Mutations in a minibinder modelled against a profilin-like protein from Thoracicalcarea

Target sequence: MSWQDYITKQLLSTNLVKDALIAGADGAIWAQSKNLKSTKEELQPIIKGIKDGGGALTTSGVKFSGTKFIFLSGNAGKCIRAKKAKVGLHAAMTDKTVVVSLYEDPVQHGECAAVVEKFCDFLKGKNY

Starting binder sequence: QSFEEFLEEMFQVFQRRIEYKFRQSGGNLTPADIAADLREFLRDHRENFAYAIEKEAERLRRQHQ

This is the structural model for those sequences.
Amino acid sequence: MSWQDYITKQLLSTNLVKDALIAGADGAIWAQSKNLKSTKEELQPIIKGIKDGGGALTTSGVKFSGTKFIFLSGNAGKCIRAKKAKVGLHAAMTDKTVVVSLYEDPVQHGECAAVVEKFCDFLKGKNY
Amino acid sequence: QSFEEFLEEMFQVFQRRIEYKFRQSGGNLTPADIAADLREFLRDHRENFAYAIEKEAERLRRQHQ
């Protein structure tokens, strides 16, 4: 099963994740859903912000796929949360990966986060 | 998310933002700096406020019918 298949079959199929991206912990993009146009350069500040629980993201915002989301909260070493109007962002890390996902109202953050965290647990079980 | 919950979240986001800036300034953030940053914060969140206001207006119209 490819990285793209993981996005389709474990994330998008739930209808609780609008778009998703999977990258290595260094920011190298392994797969992203059709409508995303993200880059390694965008992912570097996100990865740093996940590790420190927000930090500079509190003022710079979270730039992802050409859009700026306002940073809301983070759990250092694990994840961050951001939002722009009806679209929310949840980004989470494992040892070797970062998963960035978008959700849209009326999907709530907790619903999207639960799907993403279950996927991250799956990745951890595969030593990612 | 209710409009009240949205406002509570925005206040907490602003608090975290100011705490970060205070640490970055080495403890030198003045009241004028905070006031200026509040204006910037409201500008940064204007789309989020607009969306929340539109949702609240729609909710009120539906309840009035």

The site on the target combines strand residues (K68, I70, F71, L72, S73, R81, K83 and K84), a helical edge (A56, T58 and T59) and loop residues (G55, A85, K86 and D105). The 65-residue binder meets it with two helices. On the first, binder E9, V13 and R16 gather around target L72, while Y20 and K21 lie along the helical edge. On the second, binder H45, E47, N48, Y51 and K55 run from target I70 past K84 to the loops. All structures and outcomes here are computed, and none has been checked by experiment. Each variant is made from, and compared with, the best design so far, called the working design. Mutations always refer to the binder.

The first variant is E8R+Y51F. E8, on the first helix, has no lasting contact with the target, whereas Y51, on the second, rests against target A85, K86 and D105 and hydrogen-bonds to D105. Predicted affinity falls. R8 also stays clear of the target, and F51 keeps the packing but loses the hydrogen bond. The missing hydroxyl is the likelier cause, although the charge reversal at position 8 is not tested separately.

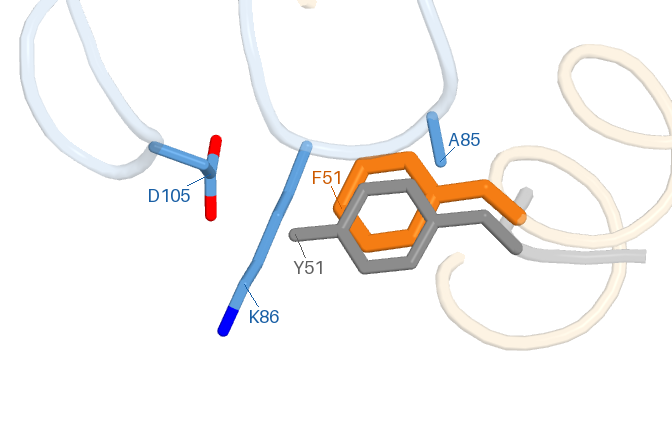
Y51F beside target A85, K86 and D105, with the old side chain in gray, the new one in orange and target residues in blue. In every panel, a dashed line is a polar contact in that particular model; a bond that most other predictions lack is treated as absent in the text.

Y20W enlarges the aromatic side chain that lies over target G55, A56 and T59. Predicted affinity is essentially unchanged, and the working design keeps its tyrosine. W20 covers the same residues. The small side chains here probably leave a shallow surface that either ring can lie on, with little to gain from the extra area.

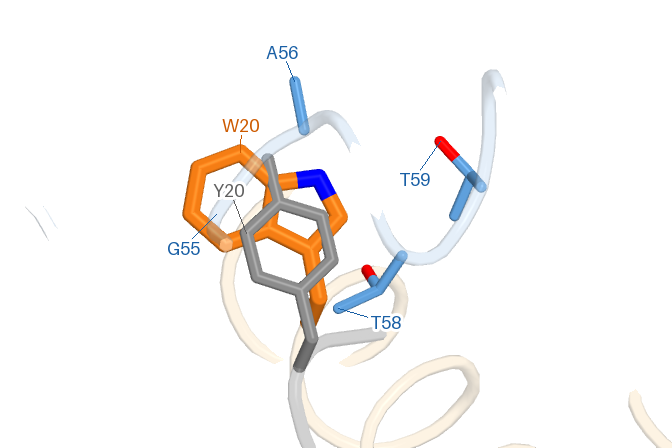
Y20W with target G55, A56, T58 and T59.

In K21R+Y51V, a lysine that leans on target T59 is mutated together with the tyrosine that spans A85, K86 and D105. The result is a fall in predicted affinity. R21 touches T59 as the lysine did, while V51 retains A85 and K86 but loses all contact with D105. Valine is short and has no hydrogen-bond donor in its side chain, which points to position 51 without clearing K21R.

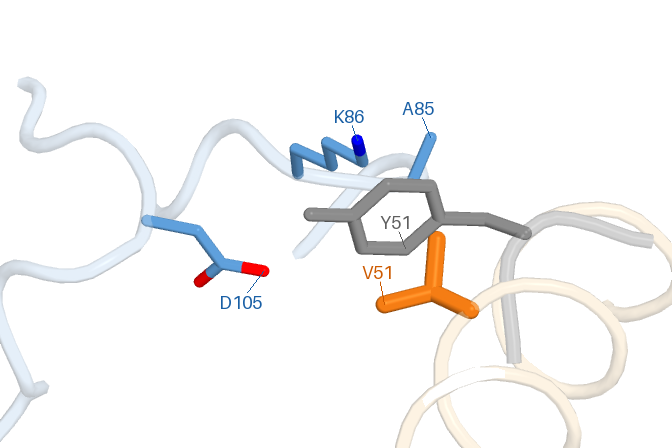
Y51V with target A85, K86 and D105.

R17S shortens a first-helix arginine that only grazes target T58 and T59. Predicted affinity falls, even though S17 hydrogen-bonds to the T58 backbone and binder M10 and V13 come to rest on target I70. The contacts do not explain this outcome, and they show that a new hydrogen bond need not improve a design.

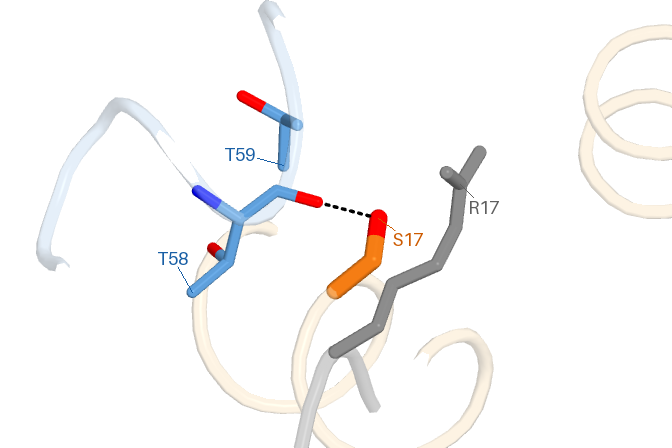
R17S with target T58 and T59.

R17L replaces the same arginine, with its slight hold on T58 and T59, by a hydrophobic residue. This variant also has lower predicted affinity. L17 packs against T59, and binder Q1 picks up hydrogen bonds to target K83 and Q108. Again the added contacts give no reason for the fall, which suggests that arginine contributes something that neither serine nor leucine supplies.

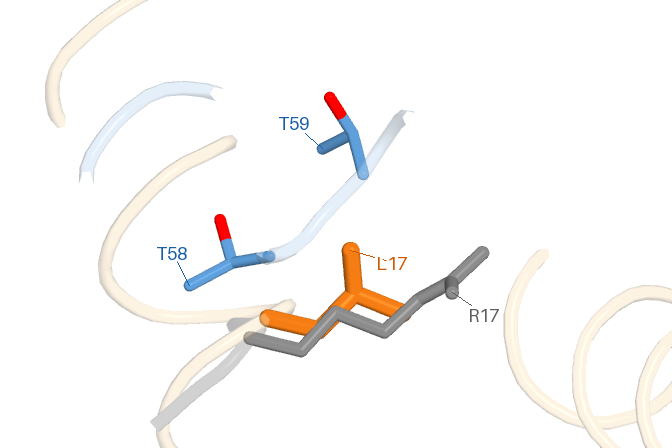
R17L with target T58 and T59.

E9M acts on a first-helix glutamate that both lies against target L72 and forms a salt bridge with R81. Predicted affinity drops. M9 preserves the L72 contact but cannot pair with the arginine. Because this is a single mutation, it gives good grounds to infer that the charge matters and that hydrophobic contact alone does not replace it.

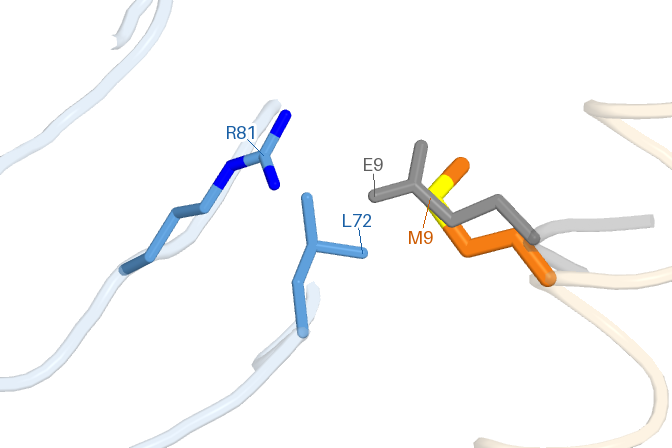
E9M with target L72 and R81.

E9R+Y51N alters both the glutamate at target L72 and R81 and the tyrosine bonded to D105. Predicted affinity falls sharply, and the binder can no longer be placed on the target with confidence, so no new contacts can be assigned. An arginine at position 9 would face the like charge of R81, and asparagine is probably too short to do the work of Y51. Either or both could be responsible.

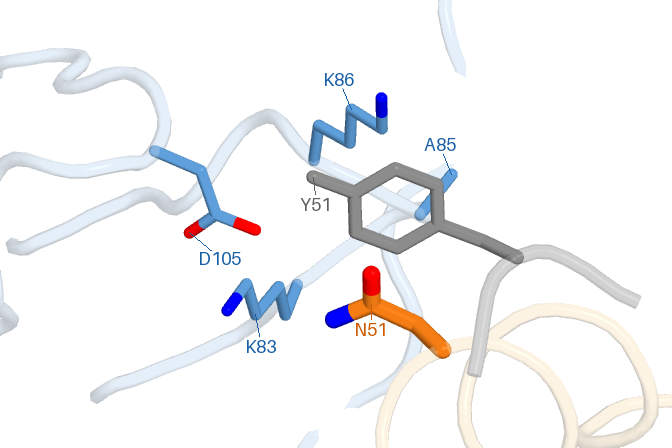
Y51N with target K83, A85, K86 and D105.

R17K+E47D makes two substitutions that conserve charge. R17 brushes target T58 and T59, and E47, on the second helix, forms a salt bridge with K84. Predicted affinity falls. K17 rests on T59 and D47 still pairs with K84, so no lost interaction stands out. The shorter acid may pair less comfortably, or position 17 may need arginine itself, as the serine and leucine variants would also suggest. The working design is still the starting sequence.

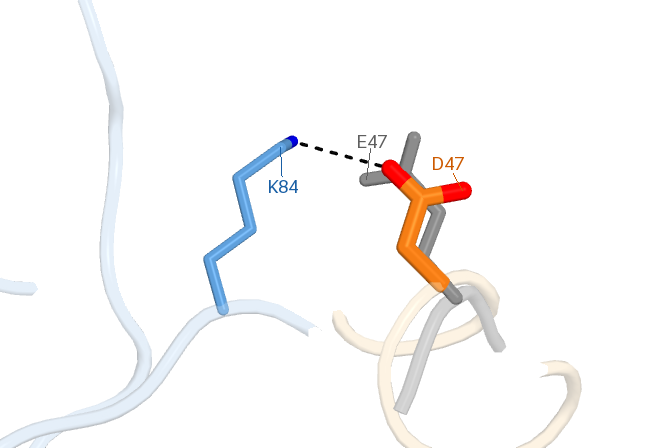
E47D with target K84.

The next variant is V13A+R16L+E40Q. V13 sits against target L72, R16 hydrogen-bonds to the L72 backbone, and E40, on the second helix, has no regular partner on the target. Predicted affinity rises substantially, and all three mutations enter the working design. A13 still touches L72, L16 packs against F71, and Q40 remains out of contact. Target K83 also becomes involved, gaining a hydrogen bond from binder Q1, a salt bridge with E9 and packing from N48. A plausible reading is that leucine suits the hydrophobic F71 better than a charged residue does, while the smaller alanine lets the helix settle against the strand. The gain cannot be assigned to any one mutation.

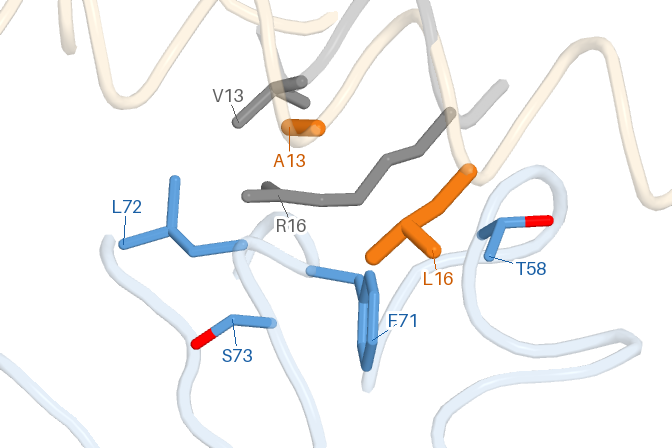
R16L and V13A with target T58, F71, L72 and S73.

Q1N+E9I+E47R changes residues that face the target's basic side chains. Q1, at the binder's N-terminus, hydrogen-bonds to K83 and, through its backbone, to Q108. E9 touches L72 and pairs with R81 and K83, and E47 pairs with K84. A large fall in predicted affinity follows. N1 loses steady contact, I9 keeps only L72, and R47 lies against K84, bringing two positive charges together. Binder N48 also stops packing on K83. Removing both acids from this positive surface is the likely cause, consistent with E9M, though the separate costs are unknown.

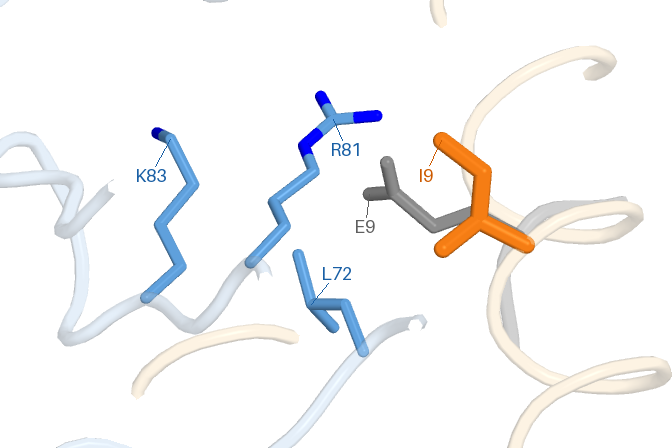
E9I with target L72, R81 and K83.

D37Q+H64F mutates two second-helix residues, neither of which is in steady contact with the target. Predicted affinity rises, and both mutations are carried forward. Q37 just reaches target T59, F64 stays away from the interface, and binder D44 now lies against I70. These small differences hardly account for the gain. An indirect effect is possible, since glutamine generally favors a helix more than aspartate does, but neither mutation is tested alone.

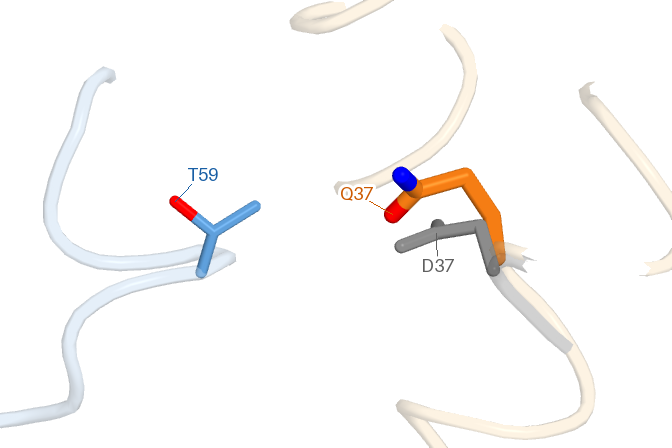
D37Q with target T59.

N48A removes a second-helix amide that hydrogen-bonds to the backbone of target K83 and A85 and also packs against K83. Predicted affinity falls steeply, and the model finds no reliable binding position. An asparagine side chain can both donate and accept hydrogen bonds, which suits an exposed stretch of backbone, and alanine can do neither. The size of this single-mutation effect suggests that N48 fixes the second helix in place.

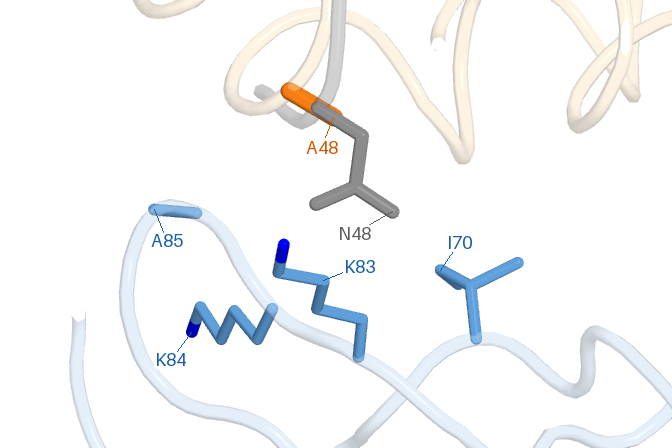
N48A with target I70, K83, K84 and A85.

A13V+E47S restores the original valine where A13 touches target L72, and removes the glutamate paired with K84. Here too predicted affinity is much lower, and the placement of the binder is uncertain. Serine cannot form the salt bridge, and valine may crowd the strand now that L16 is present. Valine was accommodated in the starting design, however, so the fall cannot simply be charged to position 13.

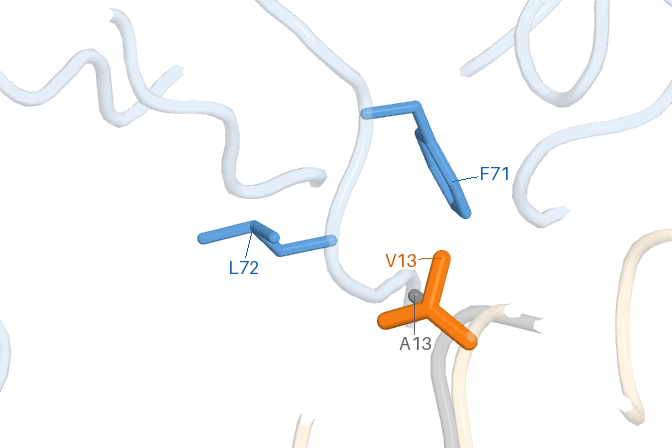
A13V with target F71 and L72.

Y51E puts an acid in place of the ring that covers target A85 and K86 and hydrogen-bonds to D105. Predicted affinity falls by a wide margin. E51 still touches A85 and K86, but its charge sits close to that of D105. Binder K55 ends up near the positive target K83, which loses its bonds to Q1 and E9. Repulsion from D105 probably adds to the loss of the hydrogen bond and disturbs the wider interface. Having K86 nearby is evidently not enough to make an acid suitable here.

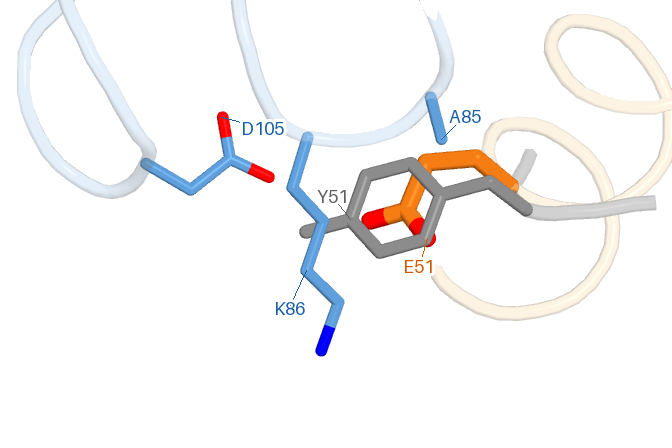
Y51E with target A85, K86 and D105.

L16H+D44F+Y51L changes the leucine on target F71, the aspartate on I70 and the tyrosine at A85, K86 and D105. The variant shows a large drop in predicted affinity and yields no dependable model of the complex. Histidine is more polar than leucine, phenylalanine needs much more room than aspartate, and L51 cannot hydrogen-bond to D105. Any of these could contribute, and the last fits the other substitutions of Y51.

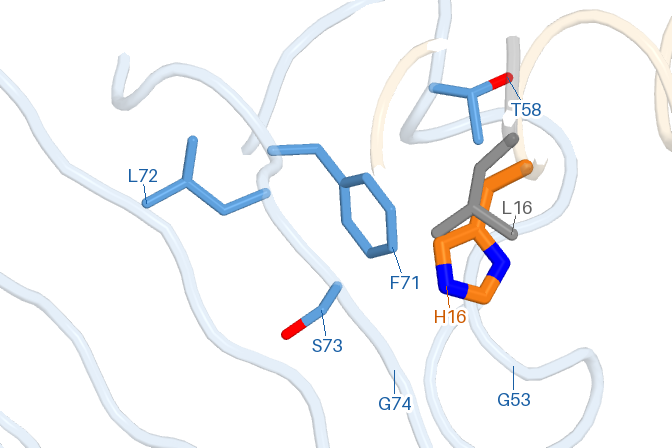
L16H with target G53, T58, F71, L72, S73 and G74.

H45A trims a second-helix histidine that rests on target I70. Predicted affinity rises, and the mutation joins the working design. A45 keeps the I70 contact, while binder D44 leaves I70 to form a salt bridge with K68, and N48 shifts its packing from K83 to K84. A methyl group probably fits against isoleucine better than a larger, polar ring does, letting the neighboring residues adjust. Alanine's preference for helices may also help.

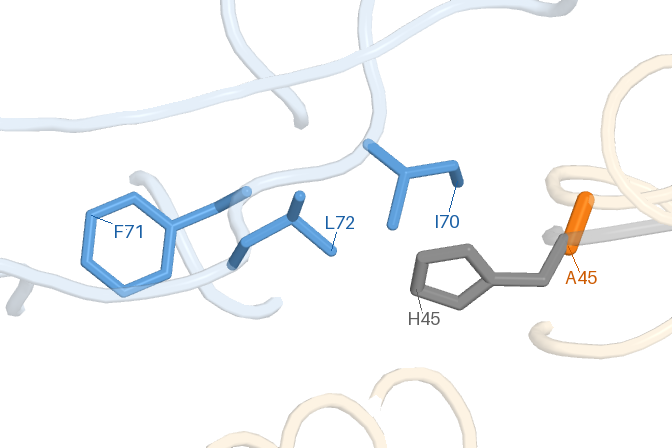
H45A with target I70, F71 and L72.

Y20K+K21E targets the binder residues along the helical edge, where Y20 now covers target G55 and A56 and K21 leans on T59. Predicted affinity falls, so neither mutation is kept. K20 touches only G55, and E21 scarcely reaches T59. A flexible lysine probably covers this surface less well than tyrosine or tryptophan, although the reduced contact at position 21 may matter too.

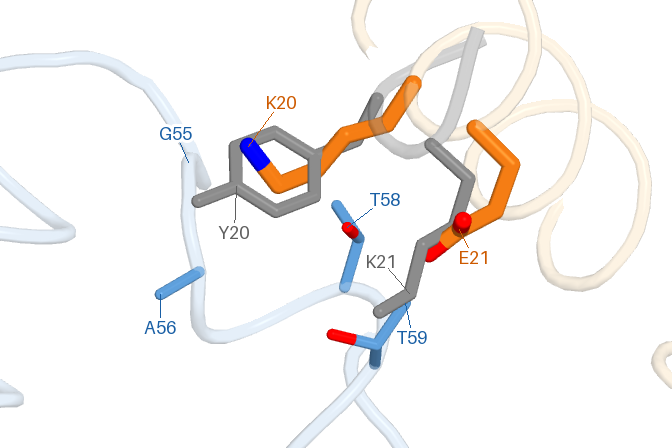
Y20K and K21E with target G55, A56, T58 and T59.

The best design overall is the starting binder with V13A+R16L+D37Q+E40Q+H45A+H64F. Its predicted affinity is far above that of the start, and its interface is modelled with confidence.

Final binder sequence: QSFEEFLEEMFQAFQLRIEYKFRQSGGNLTPADIAAQLRQFLRDARENFAYAIEKEAERLRRQFQ

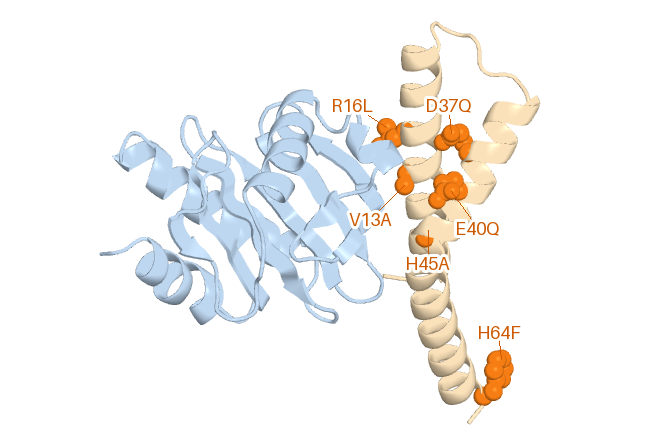
The whole final complex, with the target in pale blue, the binder in pale orange and the side chains that differ from the start as orange spheres.

Against this target, the predictions favor compact hydrophobic side chains over the strand residues I70, F71 and L72. Alanine at binder position 45 is supported by a single mutation, while A13 and L16 are supported as part of a combination. Around this patch they favor acids facing the target's basic residues, with E9 at R81 and K83, E47 at K84 and, less directly tested, D44 at K68. Binder Q1 adds a hydrogen bond to K83.

The predictions also favor specific polar partners, namely N48 for the backbone of K83 and A85, and Y51 for D105, which binder K55 meets with a salt bridge. At the helical edge they favor tyrosine or tryptophan at position 20, K21 against T59, and arginine at position 17, which in the final model touches T59 and hydrogen-bonds to the T58 backbone. The changes to avoid, on this computed evidence, are neutral or positive residues at positions 9 and 47, loss of the N48 amide, replacement of R17, and any loss of the Y51 hydroxyl, especially to an acid.